# Designing a minibinder against ribosomal processing cysteine protease Prp

The target is ribosomal processing cysteine protease Prp: MIEIYETSTSLAVNGHANAGVKGESVPCEAVTAMINMFVMGADHYQNIEYELESGHFYINTKQIVYVCDPILKALKLGLQSVAEAYPEYISYEKA

The starting design is a minibinder of 92 residues: SEEEIERELKKRADTFFELVADMLEKIKESKNLSEKEKKFFLNLLEIIKFFARLIQIIAERDIKDEKAKKDIKKRAEEIIKEAKKLEKILNS

The site on Prp is mostly helical. It has a nonpolar stretch that includes Met34, Met37, Met40, Ile71 and Ala74, along with polar groups on Glu29, Asp43, His44 and Ser81. The binder meets this surface with its first and second helices.

All structures and binding effects here are computed, and none of these binders has been made or tested. Each mutant is built on the best design so far, called the parent, and is compared with it. Mutations always refer to the binder.

## 1. F51E/I55S

What happens when two nonpolar residues on helix 2 become glutamate and serine? F51E/I55S ranks far lower than the starting design.

In the parent, Phe51 rests on the target's Met37 and Ala74, and Ile55 on the target's Met37 and Met40. The mutant has no reliably predicted binding position, so its contacts are unknown. A charge and a small hydroxyl probably make poor cover for this greasy patch, though their effects cannot be separated. The starting design remains the parent.

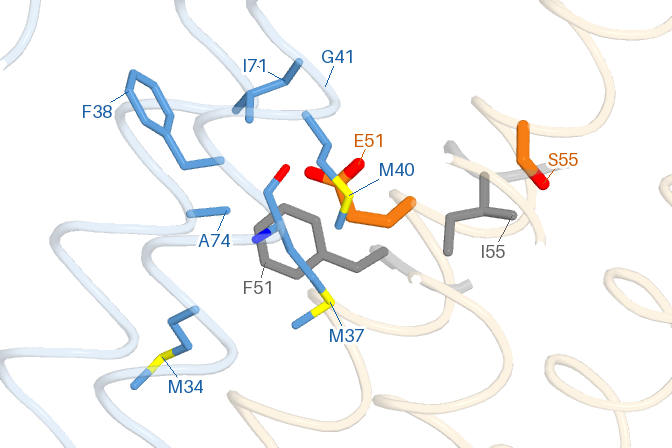
F51E/I55S is shown with old side chains in gray, new ones in orange and target residues, including Met37, Met40 and Ala74, in blue. Only one of the repeated predictions is pictured each time, with dashes for its possible hydrogen bonds; the text follows the consensus of the predictions, so the two can differ.

## 2. R12Y/M23H

How does helix 1 respond to aromatic rings in place of two flexible side chains? R12Y/M23H comes out far behind in the prediction and is dropped.

The parent's Arg12 touches the target's Met40, forms a salt bridge to its Asp43 and hydrogen-bonds to its Tyr50. Binder Met23 lies against Prp's Val26, Glu29 and Ala30. Rigid rings may fit these places badly, but the modelled complex is too uncertain to show which mutation is responsible.

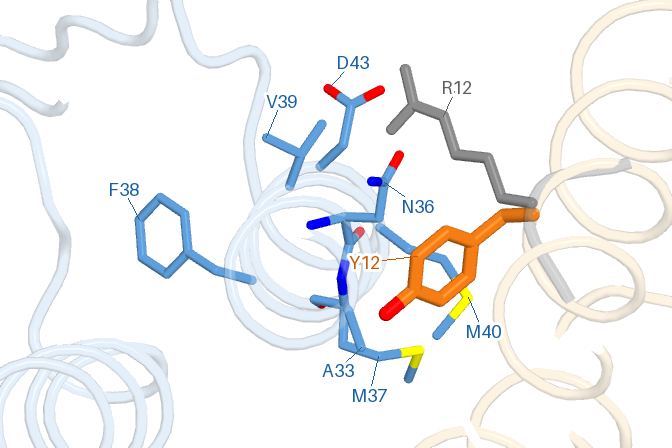
R12Y is overlaid on the parent's pose, near target Val39, Met40 and Asp43.

## 3. F16I/L19Q/A52L

What comes of putting isoleucine and glutamine on helix 1 and leucine on helix 2? F16I/L19Q/A52L is predicted to bind much more tightly and becomes the parent.

Binder Phe16 lies against Prp's Met37, whereas Ile16 spans Prp's Asn36, Met37 and Met40. Like the leucine it replaces, Gln19 touches target Ala33, but it exchanges contact with target Thr32 for a hydrogen bond to target Asn36. Position 52 makes no lasting contact in either form.

Elsewhere, binder Phe51 gains target Ile71 and binder Leu54 gains target Gly41, while some packing is lost, including binder Leu9 on target Met40. A closer fit and the new hydrogen bond plausibly help, but no single mutation can take the credit.

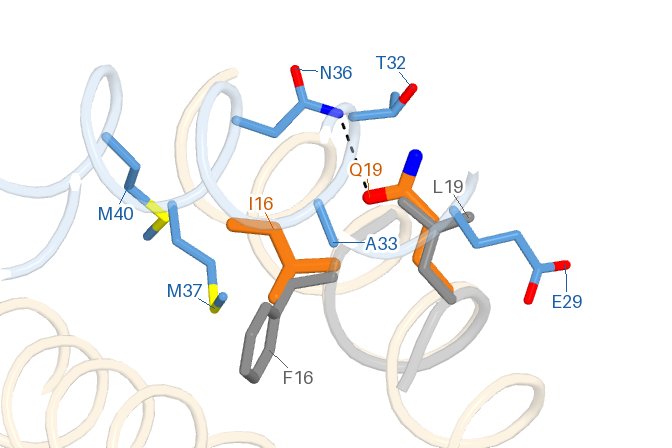
F16I and L19Q appear with target Thr32, Ala33, Asn36, Met37 and Met40.

## 4. A13L

Does a larger nonpolar side chain suit position 13 on helix 1? Predicted affinity is lower with A13L, so alanine stays.

The parent's Ala13 only grazes target Met40, and leucine makes fuller contact with it. However, the neighboring binder Arg12 loses its hydrogen bond to target Tyr50. The added bulk may disturb the side chains already gathered around that methionine.

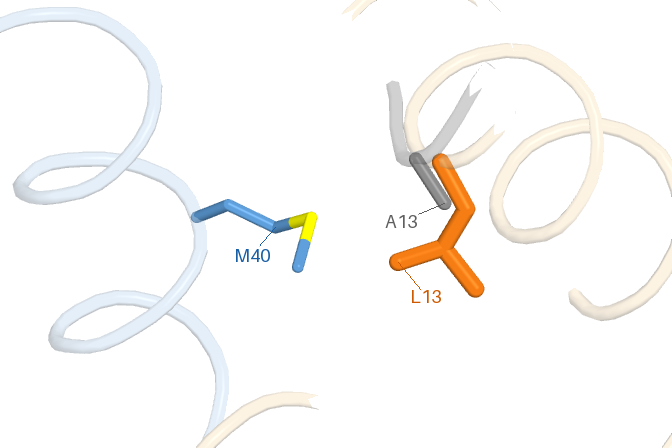
A13L is shown beside target Met40.

## 5. D14Y/S30Q

What do a tyrosine on helix 1 and a glutamine in a loop contribute? D14Y/S30Q ranks about level with the parent and is not carried forward.

Neither aspartate nor tyrosine at position 14 engages Prp consistently, and the new Gln30 merely brushes target Val26. Binder Leu44 gains contact with target Met34 as binder Gln19 loses target Ala33. Both mutated positions seem too peripheral to matter much.

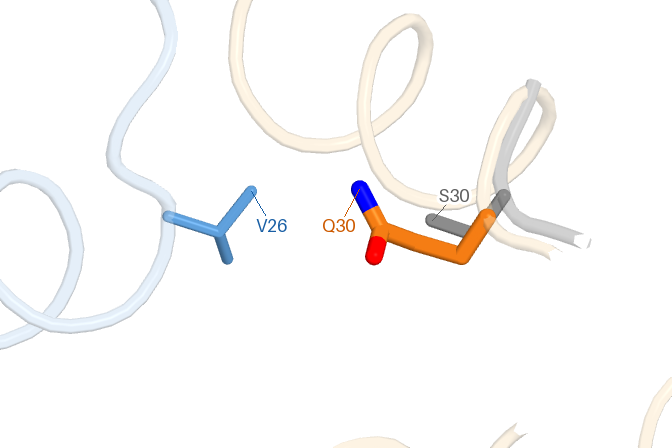
S30Q is drawn with target Val26.

## 6. F40L/F51M

How do leucine and methionine compare with two phenylalanines on helix 2? By the score, F40L/F51M is far inferior, and both rings are retained.

Leu40 meets the same target residues as the parent's Phe40: Ser81, Val82, Ala85 and Tyr86. Binder Met51 keeps Prp's Met37 and Ala74 but misses its Phe38 and Ile71. The hydrogen bond from binder Asn43 to target Ser81 also disappears. Reduced coverage at position 51 is a likely cost, although F40L may contribute too.

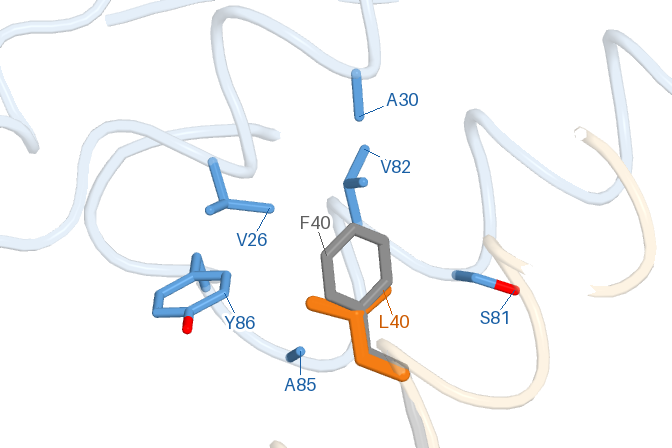
F40L is shown among target Ser81, Val82, Ala85 and Tyr86.

## 7. F51W/I55Y

What if helix 2 carries bigger, aromatic side chains at positions 51 and 55? F51W/I55Y is predicted to bind much more weakly, leaving the parent in place.

Binder Trp51 preserves the contacts with Prp's Met37, Phe38, Ile71 and Ala74. Binder Tyr55 still touches target Met40 and adds a hydrogen bond to the backbone of target Met37. Yet the binder's Arg12, Gln19 and Ile47 lose their links to Prp's Tyr50, Ala33 and Met34, respectively. These scattered losses suggest that the extra volume changes how the helices sit.

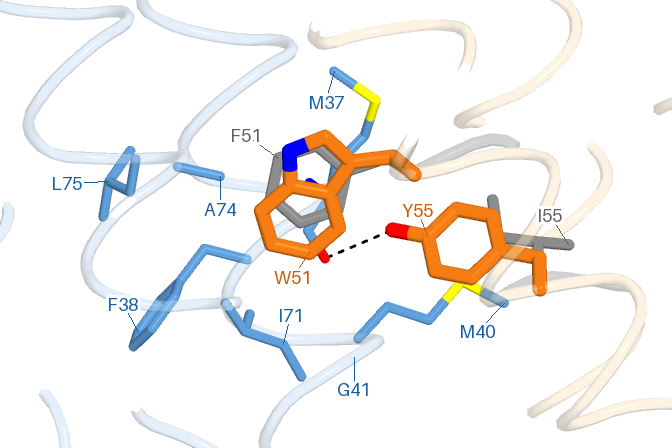
F51W/I55Y appears with target Met37, Phe38, Met40, Ile71 and Ala74.

## 8. F51L

How does the design fare with leucine at position 51 as its only change? F51L ranks far lower and is discarded.

Leucine holds on to target Met37 but gives up target Phe38, Ile71 and Ala74. The adjacent binder Phe50 also loses target Ile71, and new packing elsewhere does not compensate. This mutant isolates position 51 and implies that being nonpolar is not enough there: the reach and flat shape of phenylalanine appear to matter.

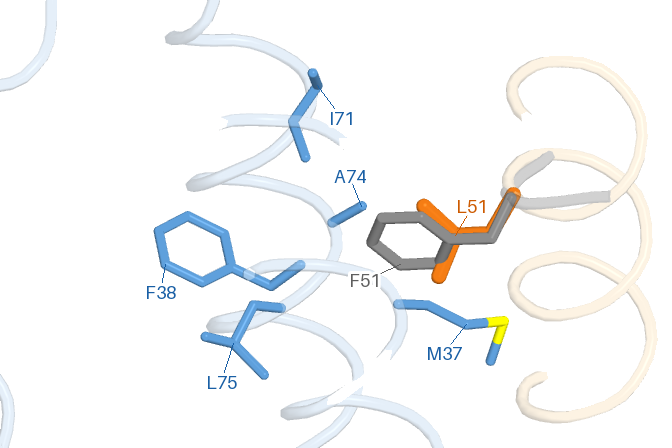
F51L is shown with target Met37, Phe38, Ile71, Ala74 and Leu75.

## 9. I16F/D62N

What follows when phenylalanine returns to helix 1 and an aspartate on helix 2 becomes its neutral amide? The prediction puts I16F/D62N far behind the parent, which is kept.

Binder Phe16 touches Prp's Ala33 and Met37, missing the target Asn36 and Met40 that isoleucine reaches. Hydrogen bonds from binder Arg12 and Gln19 to target Tyr50 and Asn36 vanish. Meanwhile, binder Asn62 keeps the hydrogen bond to target His44 and also leans against it. The contacts point toward position 16, without ruling out a cost from D62N.

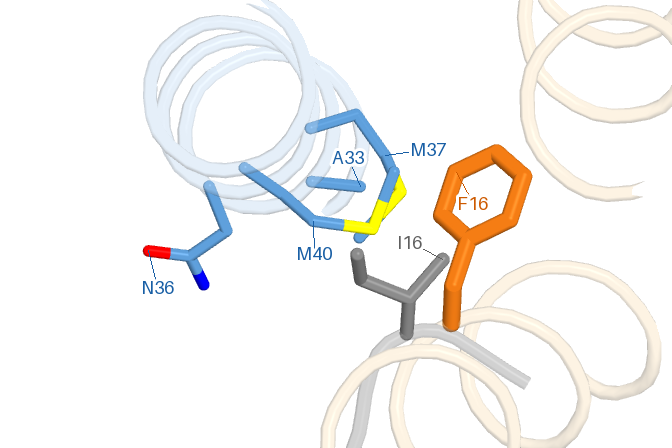
I16F is drawn beside target Ala33, Asn36, Met37 and Met40.

## 10. L54K

What does a positive charge do at position 54 on helix 2? L54K has much lower predicted affinity, so leucine remains.

The parent's Leu54 sits against Prp's Gly41 and Ile71, while lysine finds no stable partner on the target. Neither of those target residues offers a countercharge, so lysine probably favors water and leaves the patch uncovered.

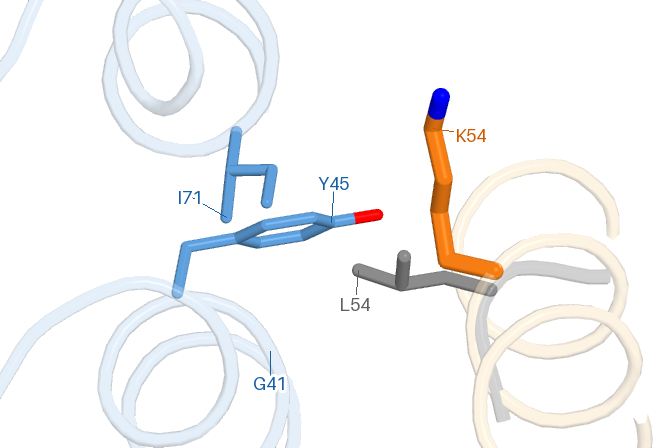
L54K appears with target Gly41, Tyr45 and Ile71.

## 11. I16T

Does threonine, which branches as isoleucine does, suit position 16 on helix 1? I16T is far inferior by the score and is set aside.

Shorter and more polar, threonine retains target Met37 but loses target Asn36 and Met40. Nearby, binder Arg12 no longer hydrogen-bonds to target Tyr50, and binder Gln19 leaves target Ala33. Taken with the phenylalanine results, this suggests a space best filled by a medium-sized nonpolar side chain.

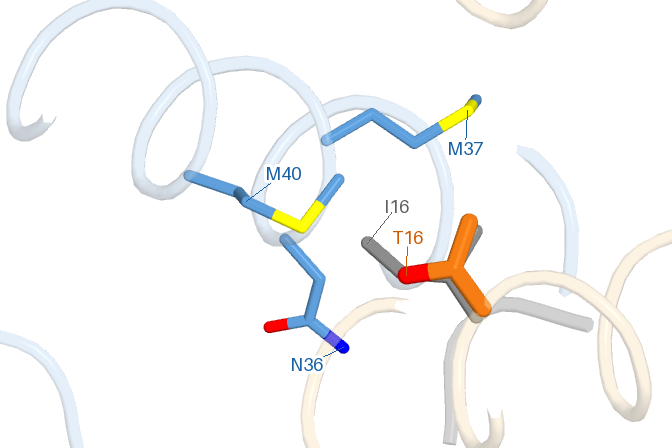
I16T is shown with target Asn36, Met37 and Met40.

## 12. K26L

What is the effect of exchanging a helix 1 lysine for leucine? K26L is predicted to bind far more weakly, and lysine is kept.

The parent's Lys26 lies along Prp's Val26 and Glu29, forms a salt bridge with that glutamate and hydrogen-bonds to target Ser25. Leucine keeps only the contact with the valine. This part of Prp seems to reward a long hydrocarbon stem that ends in a positive charge.

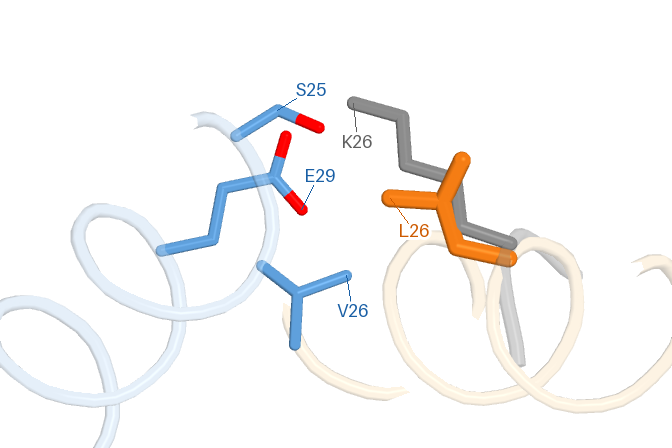
K26L is drawn next to target Ser25, Val26 and Glu29.

## 13. R12I

How does isoleucine compare with arginine at position 12 on helix 1? R12I ranks far lower, so the parent stands.

Isoleucine still touches target Met40 but cannot form the salt bridge to target Asp43 or the hydrogen bond to target Tyr50. Binder Gln19 also loses target Ala33. The missing bonds need not be the cause, however. A nonpolar side chain that branches near the backbone may simply be ill suited to a helical position with polar surroundings.

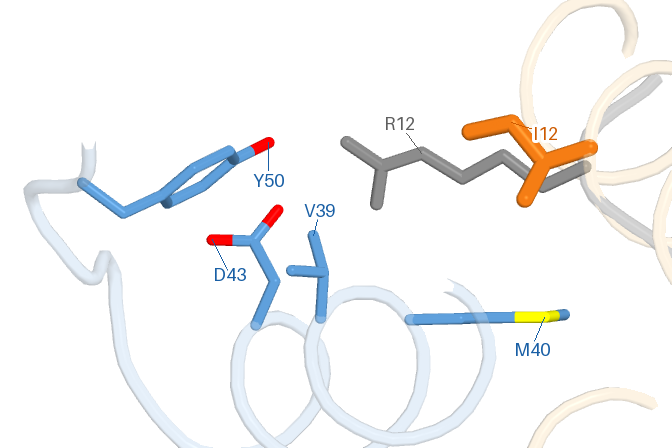
R12I appears with target Val39, Met40, Asp43 and Tyr50.

## 14. L9T

What happens with a smaller, polar residue early in helix 1? L9T comes out ahead in the prediction and becomes the new parent.

Leucine and threonine both make only glancing contact with target Met40. The one contact gained is elsewhere, between binder Phe50 and target Pro70. The contacts offer no clear explanation for the improvement.

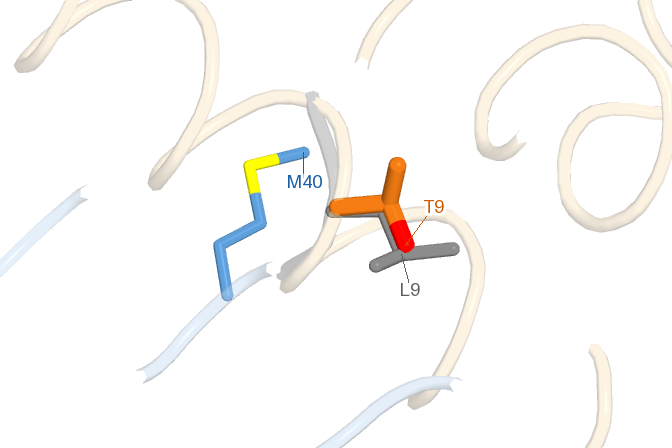
L9T is shown near target Met40.

## 15. K26G/F51I/D62E

What results from glycine on helix 1 combined with isoleucine and glutamate on helix 2? Predicted affinity is far lower for K26G/F51I/D62E, and none of these mutations is kept.

The mutant cannot be placed on Prp with confidence. Glycine removes the side chain that pairs with target Glu29, isoleucine replaces the ring that covers target Met37, Phe38, Ile71 and Ala74, and glutamate lengthens the partner of target His44. Earlier single mutants cast suspicion on positions 26 and 51, but the blame cannot be divided here.

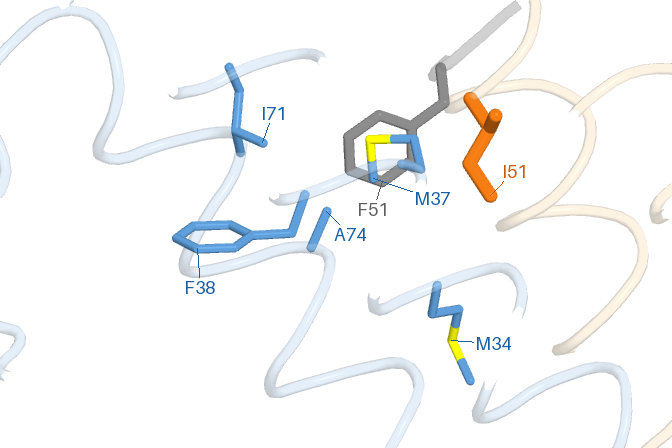
F51I is drawn among target Met34, Met37, Phe38, Ile71 and Ala74.

## 16. E37Q/R61D

What if helix 2 loses one charge and has another reversed? E37Q/R61D is superior by the score and takes over as the parent.

Binder Glu37 touches and hydrogen-bonds to target Tyr86, whereas Gln37 gives up that bond and rests against target Ala85 and Tyr86. Binder Asp61 keeps the arginine's contact with target His44 and adds a hydrogen bond to it, while binder Asp62 loses its own. A short carboxylate may complement the histidine better than arginine does, though either mutation could account for the gain.

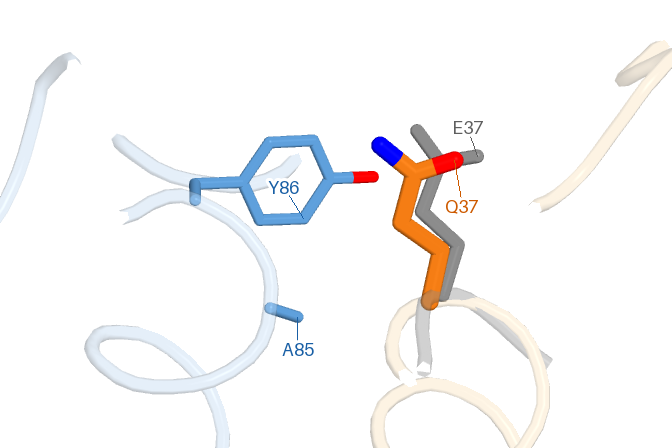
E37Q appears beside target Ala85 and Tyr86.

## 17. R12E

What does reversing the charge at position 12 on helix 1 do? R12E ranks about the same as the parent, which keeps its arginine.

Glutamate maintains contact with target Met40 but lacks the bonds to target Asp43 and Tyr50. Binder Met23 gains target Ala33. The arginine's polar bonds therefore appear dispensable. Unlike isoleucine, both glutamate and arginine are flexible, charged and comfortable in helices, which may be what this position needs.

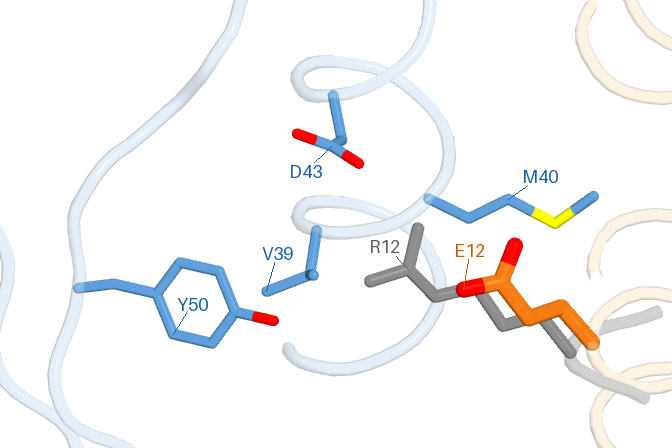
R12E is shown with target Val39, Met40, Asp43 and Tyr50.

## The final design

The best design carries L9T/F16I/L19Q/E37Q/A52L/R61D, accumulated from mutants 3, 14 and 16. It ranks far higher than the starting design, and its interface is predicted with confidence.

Its sequence is: SEEEIERETKKRADTIFEQVADMLEKIKESKNLSEKQKKFFLNLLEIIKFFLRLIQIIAEDDIKDEKAKKDIKKRAEEIIKEAKKLEKILNS

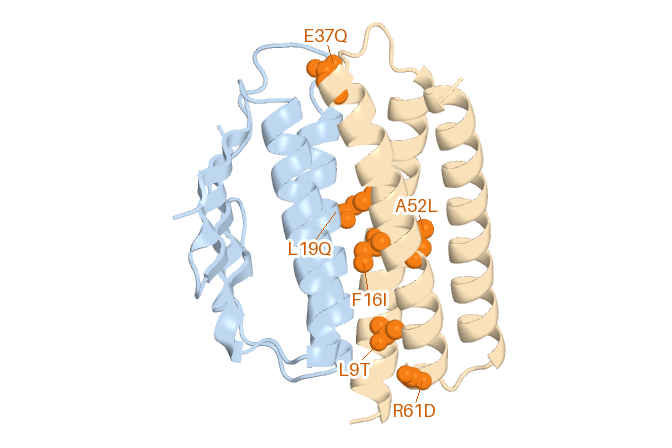
The final complex is shown with Prp in pale blue, the binder in pale orange and the side chains that differ from the start as orange spheres.

## What Prp wants from a binder

The predictions favor a nonpolar center with carefully sized side chains. On the binder, that means phenylalanine at position 51 against Prp's Met37, Phe38, Ile71 and Ala74, isoleucine at 16 across Prp's Asn36, Met37 and Met40, and leucine at 54 beside Prp's Ile71.

Around this center, they favor lysine at binder position 26, paired with target Glu29, and a flexible charged residue at 12, where arginine and glutamate fare alike. The best design also sets binder Gln19 by target Asn36, binder Gln37 and Phe40 by target Ala85 and Tyr86, and binder Asp61 by target His44, although none of these is examined in isolation.

The predictions disfavor polar or undersized replacements in the center, and the nonpolar substitutes tried at binder positions 12 and 26. They also advise caution with extra bulk near target Met37 and Met40, where a larger side chain can add a contact while the design as a whole ranks lower.